# Reshaping a Minibinder Against a Bordetella DUF2513 Protein

The target was a DUF2513 domain-containing protein from Bordetella, represented by this sequence: MQRDFDLVVAILRTIADADLPALAIDQIETAVVDENGNGVAVEWVAHHLDIMADAGLVKAVDGGAWRLTWQGYDALEQDDEDEDDDALPM

The starting design was a minibinder of 87 residues: PPLRGARARKGRRILQMLMQRARMALAGRLSPYSIRQLRKARRIFRGSPEIVRIADAVLAGSESQSPAEKLRTLKRLIELMRAYLAQ

A model of the two together, with the target as the first chain:
Amino acid sequence: MQRDFDLVVAILRTIADADLPALAIDQIETAVVDENGNGVAVEWVAHHLDIMADAGLVKAVDGGAWRLTWQGYDALEQDDEDEDDDALPM
Amino acid sequence: PPLRGARARKGRRILQMLMQRARMALAGRLSPYSIRQLRKARRIFRGSPEIVRIADAVLAGSESQSPAEKLRTLKRLIELMRAYLAQ
Repeated sequence: MQRDFDLVVAILRTIADADLPALAIDQIETAVVDENGNGVAVEWVAHHLDIMADAGLVKAVDGGAWRLTWQGYDALEQDDEDEDDDALPM
Repeated sequence: PPLRGARARKGRRILQMLMQRARMALAGRLSPYSIRQLRKARRIFRGSPEIVRIADAVLAGSESQSPAEKLRTLKRLIELMRAYLAQ
């Protein structure tokens, strides 16, 4: 199955922005939207959590919850820098 | 003037973040990530003084505001940004 990088960023953002150390998949699915504000299928979210874990961006923890790894925070920060046009040093 | 290219894409990403916060009904303090994105929104949407003022209100999110007040302010910002991006 294809990877949706916009969804990867949305999941990373959801977990990073939560006031909890980890989020259950139903909390992630409830929060995550596409760019039009529409919900995303839970199976598609779960698929992305699994491949994100394979890539070392998230980690499954007790209770069916997910947290960001250090690399997950780095990926989110890298995406933020790639979109910022005033991040041109020199 | 309408946003184009990378600025429009960045604006949509920030709008998406705000919609996600609203769906979670978050009343707590903003994460460092959210603070950075709201500051970028001030720059991106500077063509609308109203968006800038409401973004500042969300950023200021004082401890004296109720969760319901914070959520209303957030939803107002979402409305304004969506309209700005649609023009």

The site combined a partly nonpolar patch with many acidic side chains. Binder helix 1 lay against target Ala10, Arg13 and Thr14 and the stretch from Thr30 to Gly37. Helix 2 faced target Leu76, Asp80 and Asp84, and both helices reached target Asp17.

All structures and binding effects described here were computed, and only experiments could confirm them. Each mutant was made from, and compared with, the best design so far, called the current lead. Mutations always refer to the binder.

## The two contact helices

The first mutation was Arg23→Met, in helix 1. The arginine had hydrogen-bonded to the backbone of target Thr30 and rested against Ala31 and Val33. Predicted affinity was lower, and the starting design remained the lead. The mutant could not be placed reliably on the target. Methionine can cover nonpolar surface but has no side-chain donor, so the lost hydrogen bond may have mattered.

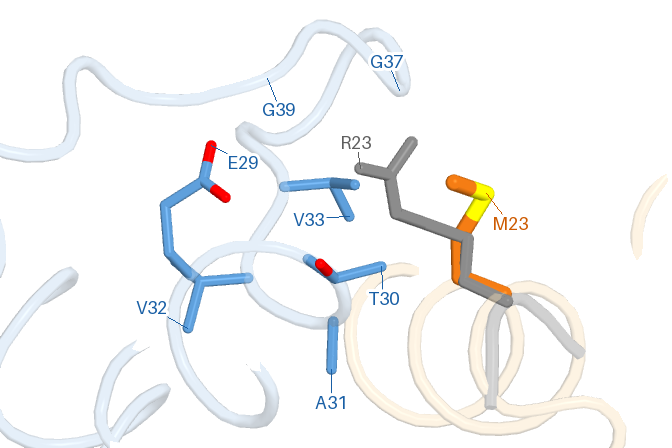
Arg23→Met near target Thr30, Ala31 and Val33, with the old side chain gray, the new one orange and target residues blue. Only one of the repeated predictions is pictured each time, with dashes for its possible hydrogen bonds; the text goes by what most predictions agree on, which may be fewer bonds.

Arg36→Lys altered a helix 2 residue that formed a salt bridge with target Asp80. By the model, this mutant was more likely to bind, and it became the current lead. Lysine made the same salt bridge, so the contacts did not explain the gain, although its smaller charged group may have fitted more easily.

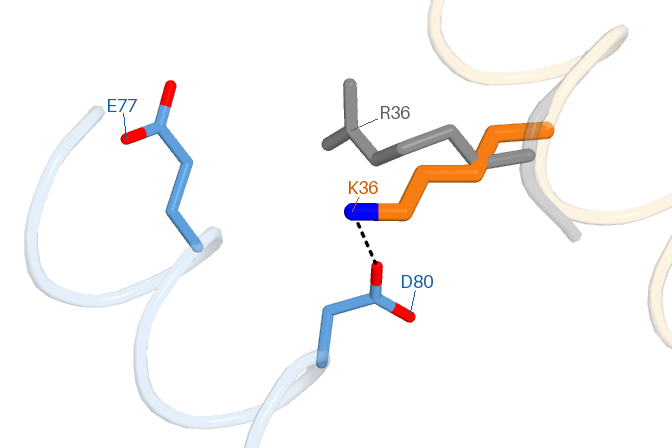
Arg36→Lys beside target Glu77 and Asp80.

Gln16→Asn + Pro32→His + Tyr33→Phe involved both helices. Binder Gln16 had hydrogen-bonded to target Arg13 and the Val33 backbone while touching Asp34. In helix 2, the proline had grazed target Asp19, and the tyrosine had leaned on target Arg13 and Leu76. The combination was inferior by the score and was dropped. The binder shifted: its asparagine bonded to the backbone of target Glu35, its histidine brushed target Asp17, and its phenylalanine found no lasting partner. This mutant alone could not show which change was responsible.

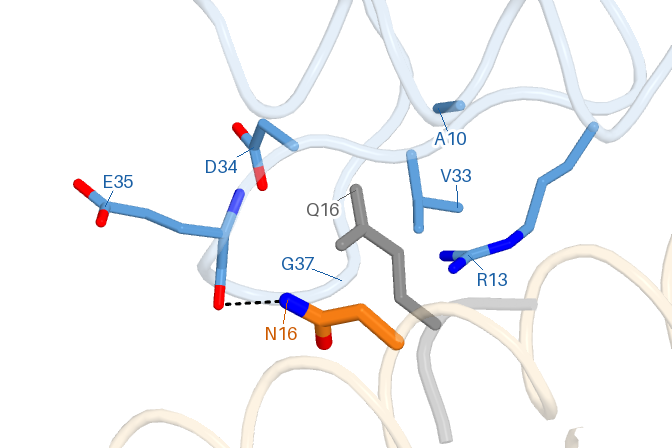
Gln16→Asn among target Arg13, Val33, Asp34 and Glu35.

Gly61→Leu changed a loop residue that had no stable contact with the target. Predicted affinity was far lower, and the lead was unchanged. No dependable complex emerged. Glycine can adopt backbone angles that strain other residues, so leucine may have disturbed the binder's own fold.

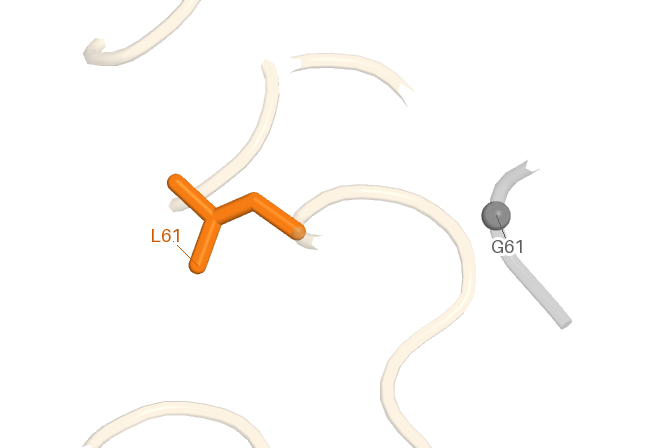
Gly61→Leu laid onto the earlier design's pose, with no target residue near enough to draw.

Tyr33→Phe was next made alone, removing the hydroxyl from the ring that lay against target Arg13 and Leu76. The mutation was expected to reduce affinity and was not kept. Again the binder shifted and the phenylalanine made no persistent contact. Binder Gln16 also lost its bond to target Arg13, although some contacts formed elsewhere. The hydroxyl probably helped to seat the ring in these polar surroundings.

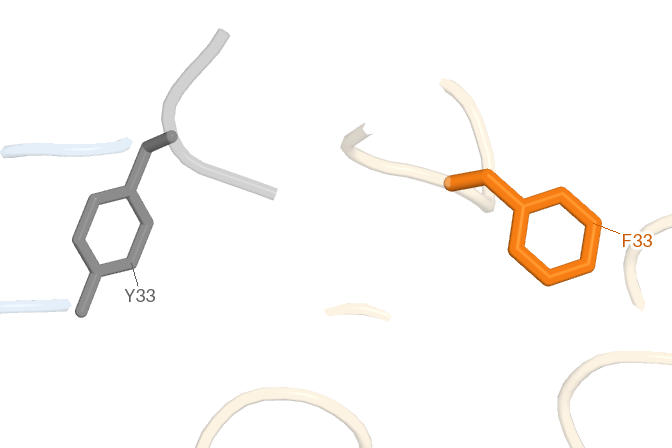
Tyr33→Phe with the old binder laid onto the new pose and no target residue within drawing range.

## The glutamines and their neighbours

Gln16→Leu replaced the helix 1 amide that bonded to target Arg13 and the Val33 backbone, beside Asp34. The model rated this mutant less likely to bind, so the lead stood. Its position on the target was uncertain. A leucine side chain cannot form hydrogen bonds, which suggested that this edge of the target loop called for a polar partner.

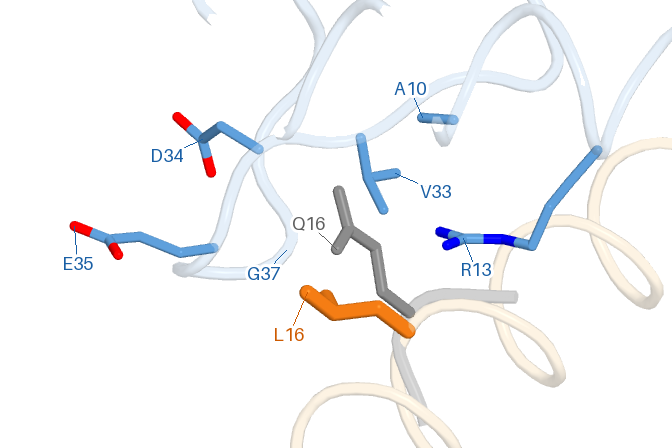
Gln16→Leu near target Arg13, Val33 and Asp34.

One helical turn along, Gln20→Leu made the same exchange. This glutamine had bonded to target Thr14 and the Ala10 backbone while nestling against Ala31, Val32 and Val33. The mutant was far inferior by the score and was discarded. No reliable binding arrangement was found. Leucine might have suited the nonpolar neighbours, but it would probably have covered polar target groups without satisfying them.

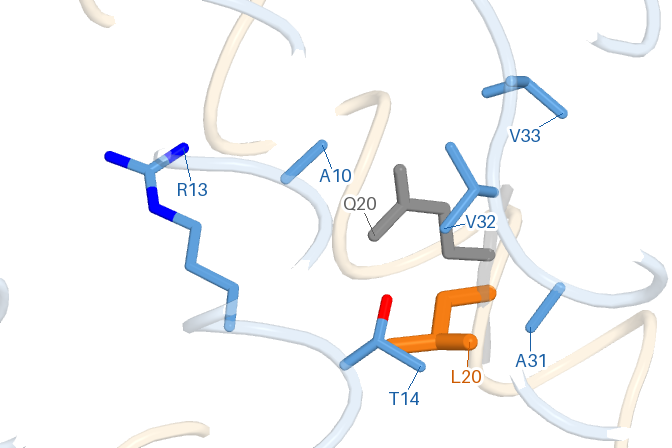
Gln20→Leu among target Ala10, Thr14, Ala31, Val32 and Val33.

Arg23→Lys + Gln37→Lys + Arg82→Leu spanned helices 1, 2 and 4. In the current lead, binder Arg23 bonded to the target backbone at Thr30 and Ala31, binder Gln37 bonded to target Asp80, and binder Arg82 just reached target Asn36. Together the mutations were expected to reduce affinity sharply, and none was retained. With three changes and no trustworthy complex, the loss could not be assigned to any one.

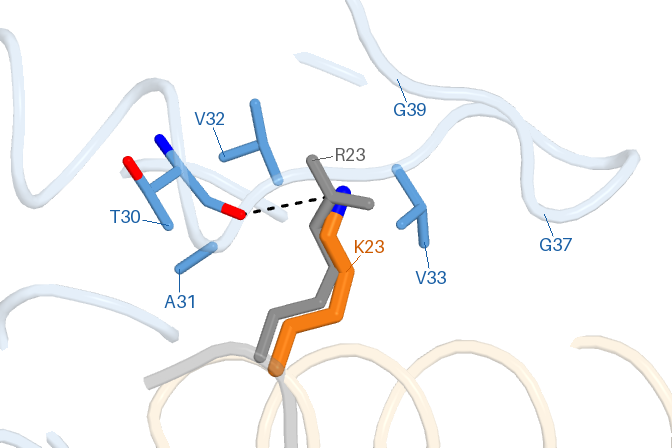
Arg23→Lys beside target Thr30, Ala31 and Val33.

Arg21→Thr + Tyr33→Leu + Ser34→Ala replaced two partners of target Asp17: a salt-bridging arginine in helix 1 and a hydrogen-bonding serine in helix 2. It also removed the ring lying on target Arg13 and Leu76. Predicted affinity fell, and the lead was kept. None of the new side chains held a steady contact with the target. Stripping Asp17 of partners was a plausible cost, but it could not be separated from the loss of the tyrosine.

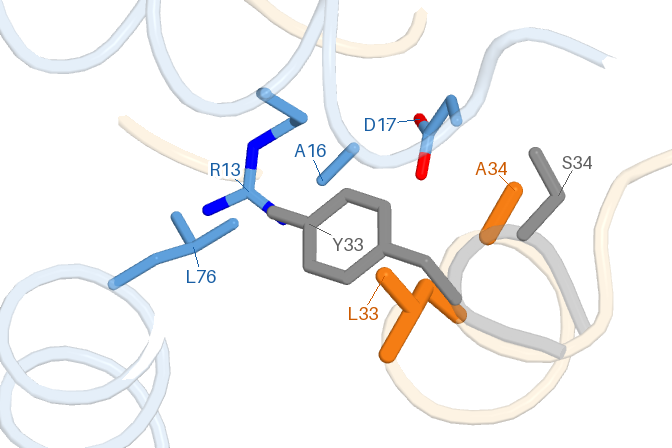
Tyr33→Leu + Ser34→Ala with target Arg13, Ala16, Asp17 and Leu76.

Gln37→Thr shortened the helix 2 side chain that hydrogen-bonded to target Asp80. By the model, binding became much less likely, and the mutant was set aside. It had no well-defined placement. Threonine is polar but was probably too short to reach the aspartate, and its branching near the backbone is unfavourable in helices.

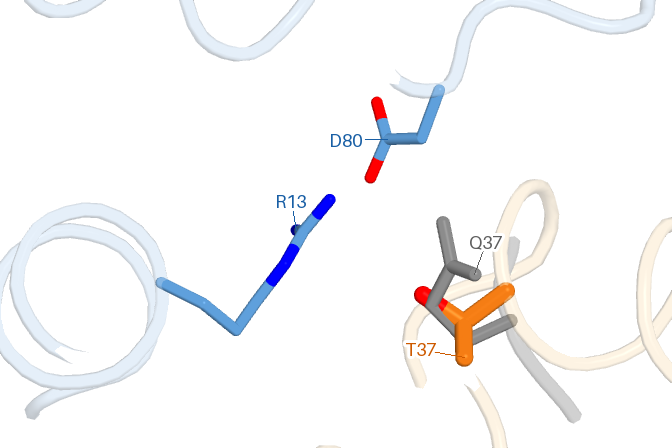
Gln37→Thr near target Arg13 and Asp80.

Arg12→Glu reversed the charge of a helix 1 residue that only skimmed target Glu35. Predicted affinity dropped steeply, leaving the lead in place. The model offered no credible complex. Repulsion from the acidic target loop was a likely cause, since charges can act without close contact.

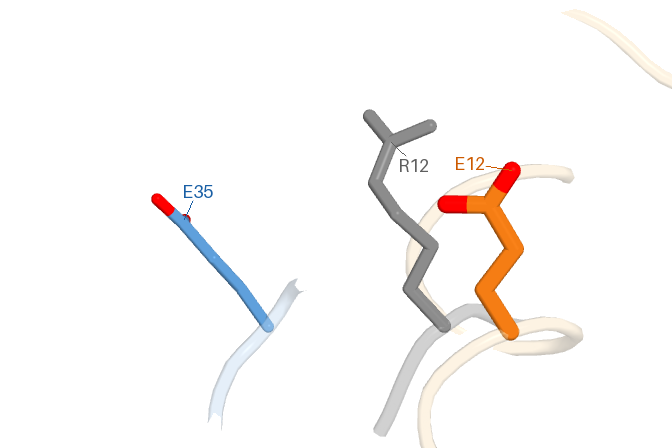
Arg12→Glu beside target Glu35.

Gln20→Asn kept the amide that bonded to target Thr14 and the Ala10 backbone, but shortened its stalk by one methylene group. This mutant was far less likely to bind, by the model, and was not pursued. It could not be positioned with any certainty. Taken with the leucine result, this suggested that binder position 20 needed both the polarity and the reach of glutamine.

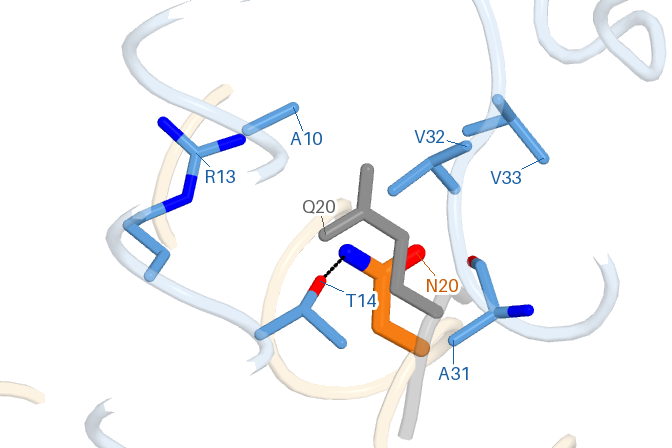
Gln20→Asn among target Ala10, Thr14 and Val33.

## The binder loops and the acidic rim

Leu26→Asn lay in the loop between the contact helices, where leucine had lightly touched target Asp17 and Ala18. Predicted affinity was much higher, and the mutant became the current lead, carrying Lys36 with it. The asparagine itself had no stable target contact. Elsewhere, binder Lys10 and Arg21 gained bonds to the backbones of target Asp82 and Asp17, respectively, and binder Met24 settled against target Ala18. Some contacts with target Arg13 and Ala31 were lost. The effect was probably indirect, with a polar residue better suiting the loop and letting nearby residues adjust.

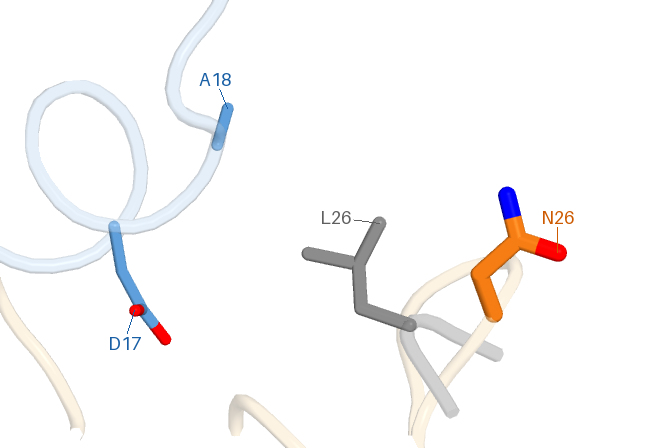
Leu26→Asn near target Asp17 and Ala18.

Gly61→Leu was then made in the new lead, where the loop glycine still lay clear of the target. The mutant was far inferior by the score and was rejected. Once more there was no reliable complex. The same result in two backgrounds supported a structural role for this glycine.

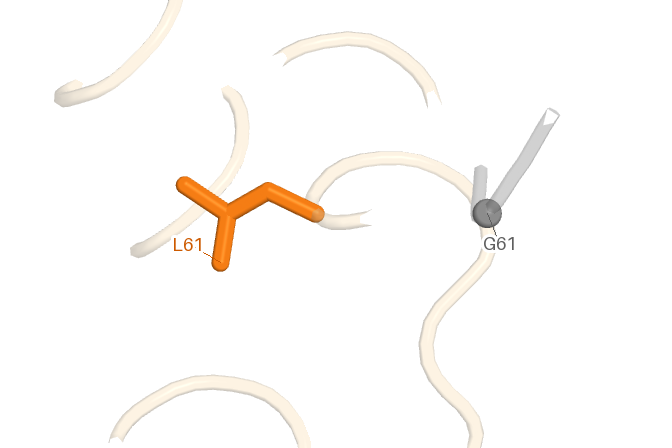
Gly61→Leu superimposed on the earlier design's pose, with no target residue close enough to show.

Lys10→Arg + Arg23→Leu + Lys40→Tyr changed three basic residues. In helix 1, binder Lys10 and Arg23 had bonded to the backbones of target Asp82 and Thr30, respectively. In helix 2, binder Lys40 had only glancing contact with target Asp80 and Asp86. Predicted affinity was much lower, and the lead stayed. No convincing pose was obtained. Losing two positive charges against an acidic target may have contributed, but the mutations were not tested separately.

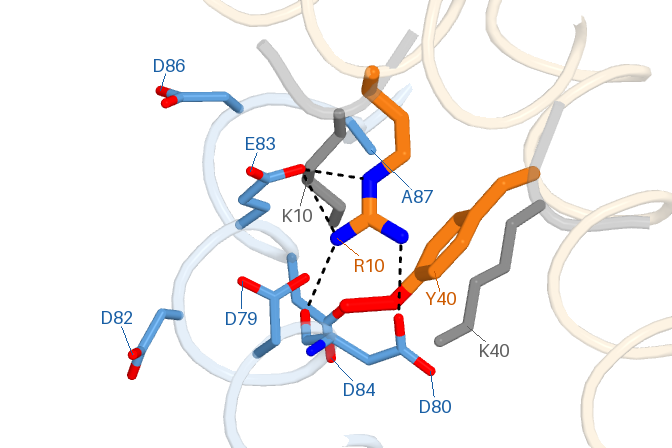
Lys10→Arg + Lys40→Tyr facing target Asp80, Asp82, Glu83, Asp84 and Asp86.

Arg7→Ser removed a helix 1 charge in marginal contact with target Asp85. The change was expected to reduce affinity and was not carried forward. Serine grazed target Asp86. Among other changes, binder Lys10 lost its bond to the target Asp82 backbone, while binder Tyr33 gained one to target Arg13. The replaced arginine had probably supplied longer-range attraction to this acidic stretch.

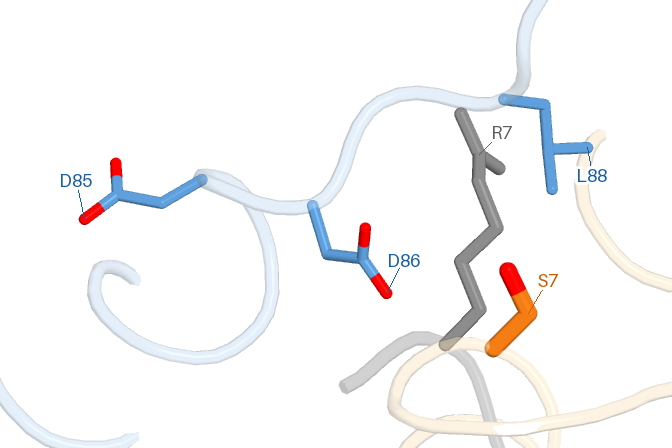
Arg7→Ser near target Asp85, Asp86 and Leu88.

Pro1→Ser + Ala25→Pro + Lys40→Arg altered two loop residues without lasting target contacts, along with the lysine that skirted target Asp80 and Asp86. The mutant was superior by the score and became the current lead. Binder Arg40 lay against target Asp80, bonded to its backbone and formed salt bridges with target Glu83 and Asp84. The new proline brushed target Gln27, while the serine remained unengaged. Arginine's broad charged group offered the most visible explanation, but a stiffer loop could also have helped, and no mutation was isolated.

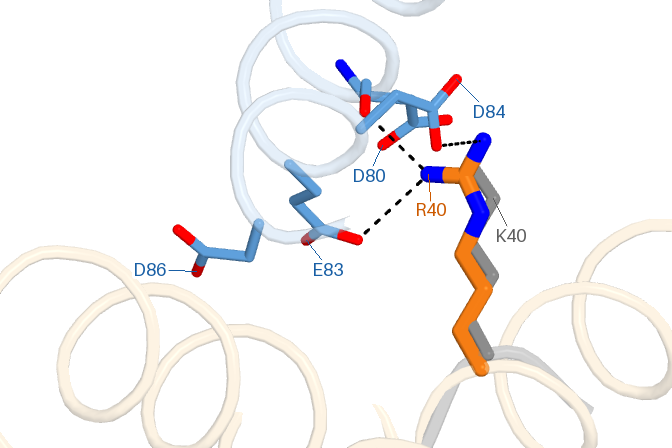
Lys40→Arg with target Asp80, Glu83, Asp84 and Asp86.

Ser34→Tyr enlarged the helix 2 residue that hydrogen-bonded to target Asp17. The model judged binding less likely, and serine was retained. Tyrosine kept the bond and added packing against target Arg13 and Asp17. However, binder Arg21 lost its bond to the Asp17 backbone, and binder Gln20 exchanged packing against target Ala31 for Ala10. The bulky ring may have nudged helix 1 out of its preferred position.

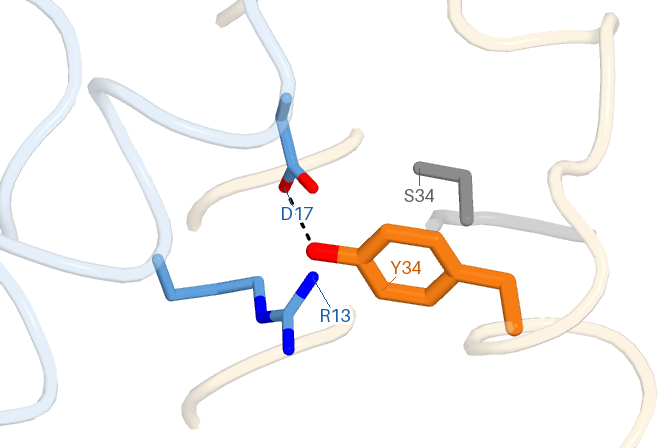
Ser34→Tyr beside target Arg13 and Asp17.

## The interface as a whole

The best design carried Pro1→Ser + Ala25→Pro + Leu26→Asn + Arg36→Lys + Lys40→Arg. Its interface was modelled with confidence, and its predicted affinity was far higher than that of the starting design.

Its sequence was: SPLRGARARKGRRILQMLMQRARMPNAGRLSPYSIKQLRRARRIFRGSPEIVRIADAVLAGSESQSPAEKLRTLKRLIELMRAYLAQ

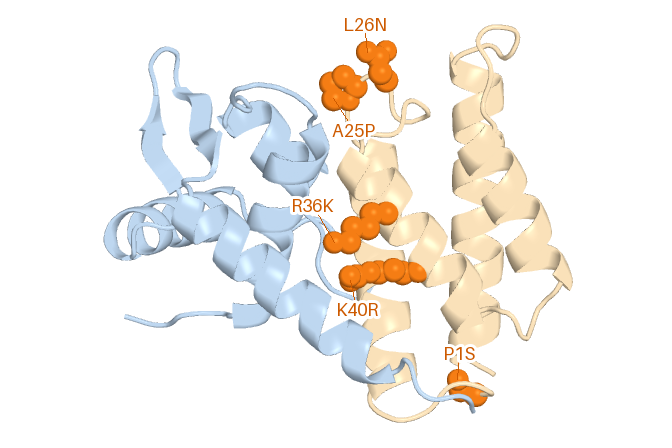
The whole final complex, with the target pale blue, the binder pale orange and side chains that differ from the start as orange spheres.

On binder helix 1, the predictions favoured long side chains able to hydrogen-bond to the target backbone: glutamine at 20 above all, glutamine at 16 and arginine at 23. On helix 2 they favoured tyrosine at 33, glutamine at 37 for target Asp80, and a small polar serine at 34, which shared target Asp17 with binder Arg21.

Around this core, the predictions preferred positive charge, with arginine at binder positions 7 and 12 and lysine at 36, although that lysine was not among the final contacts. Arginine at 40 was supported only as part of a combination. In the binder loops, asparagine at 26 and glycine at 61 were both strongly preferred to leucine. The changes to avoid, by the model, were shortening the hydrogen-bonding side chains or making them nonpolar, crowding position 34, and placing negative charge near target Glu35.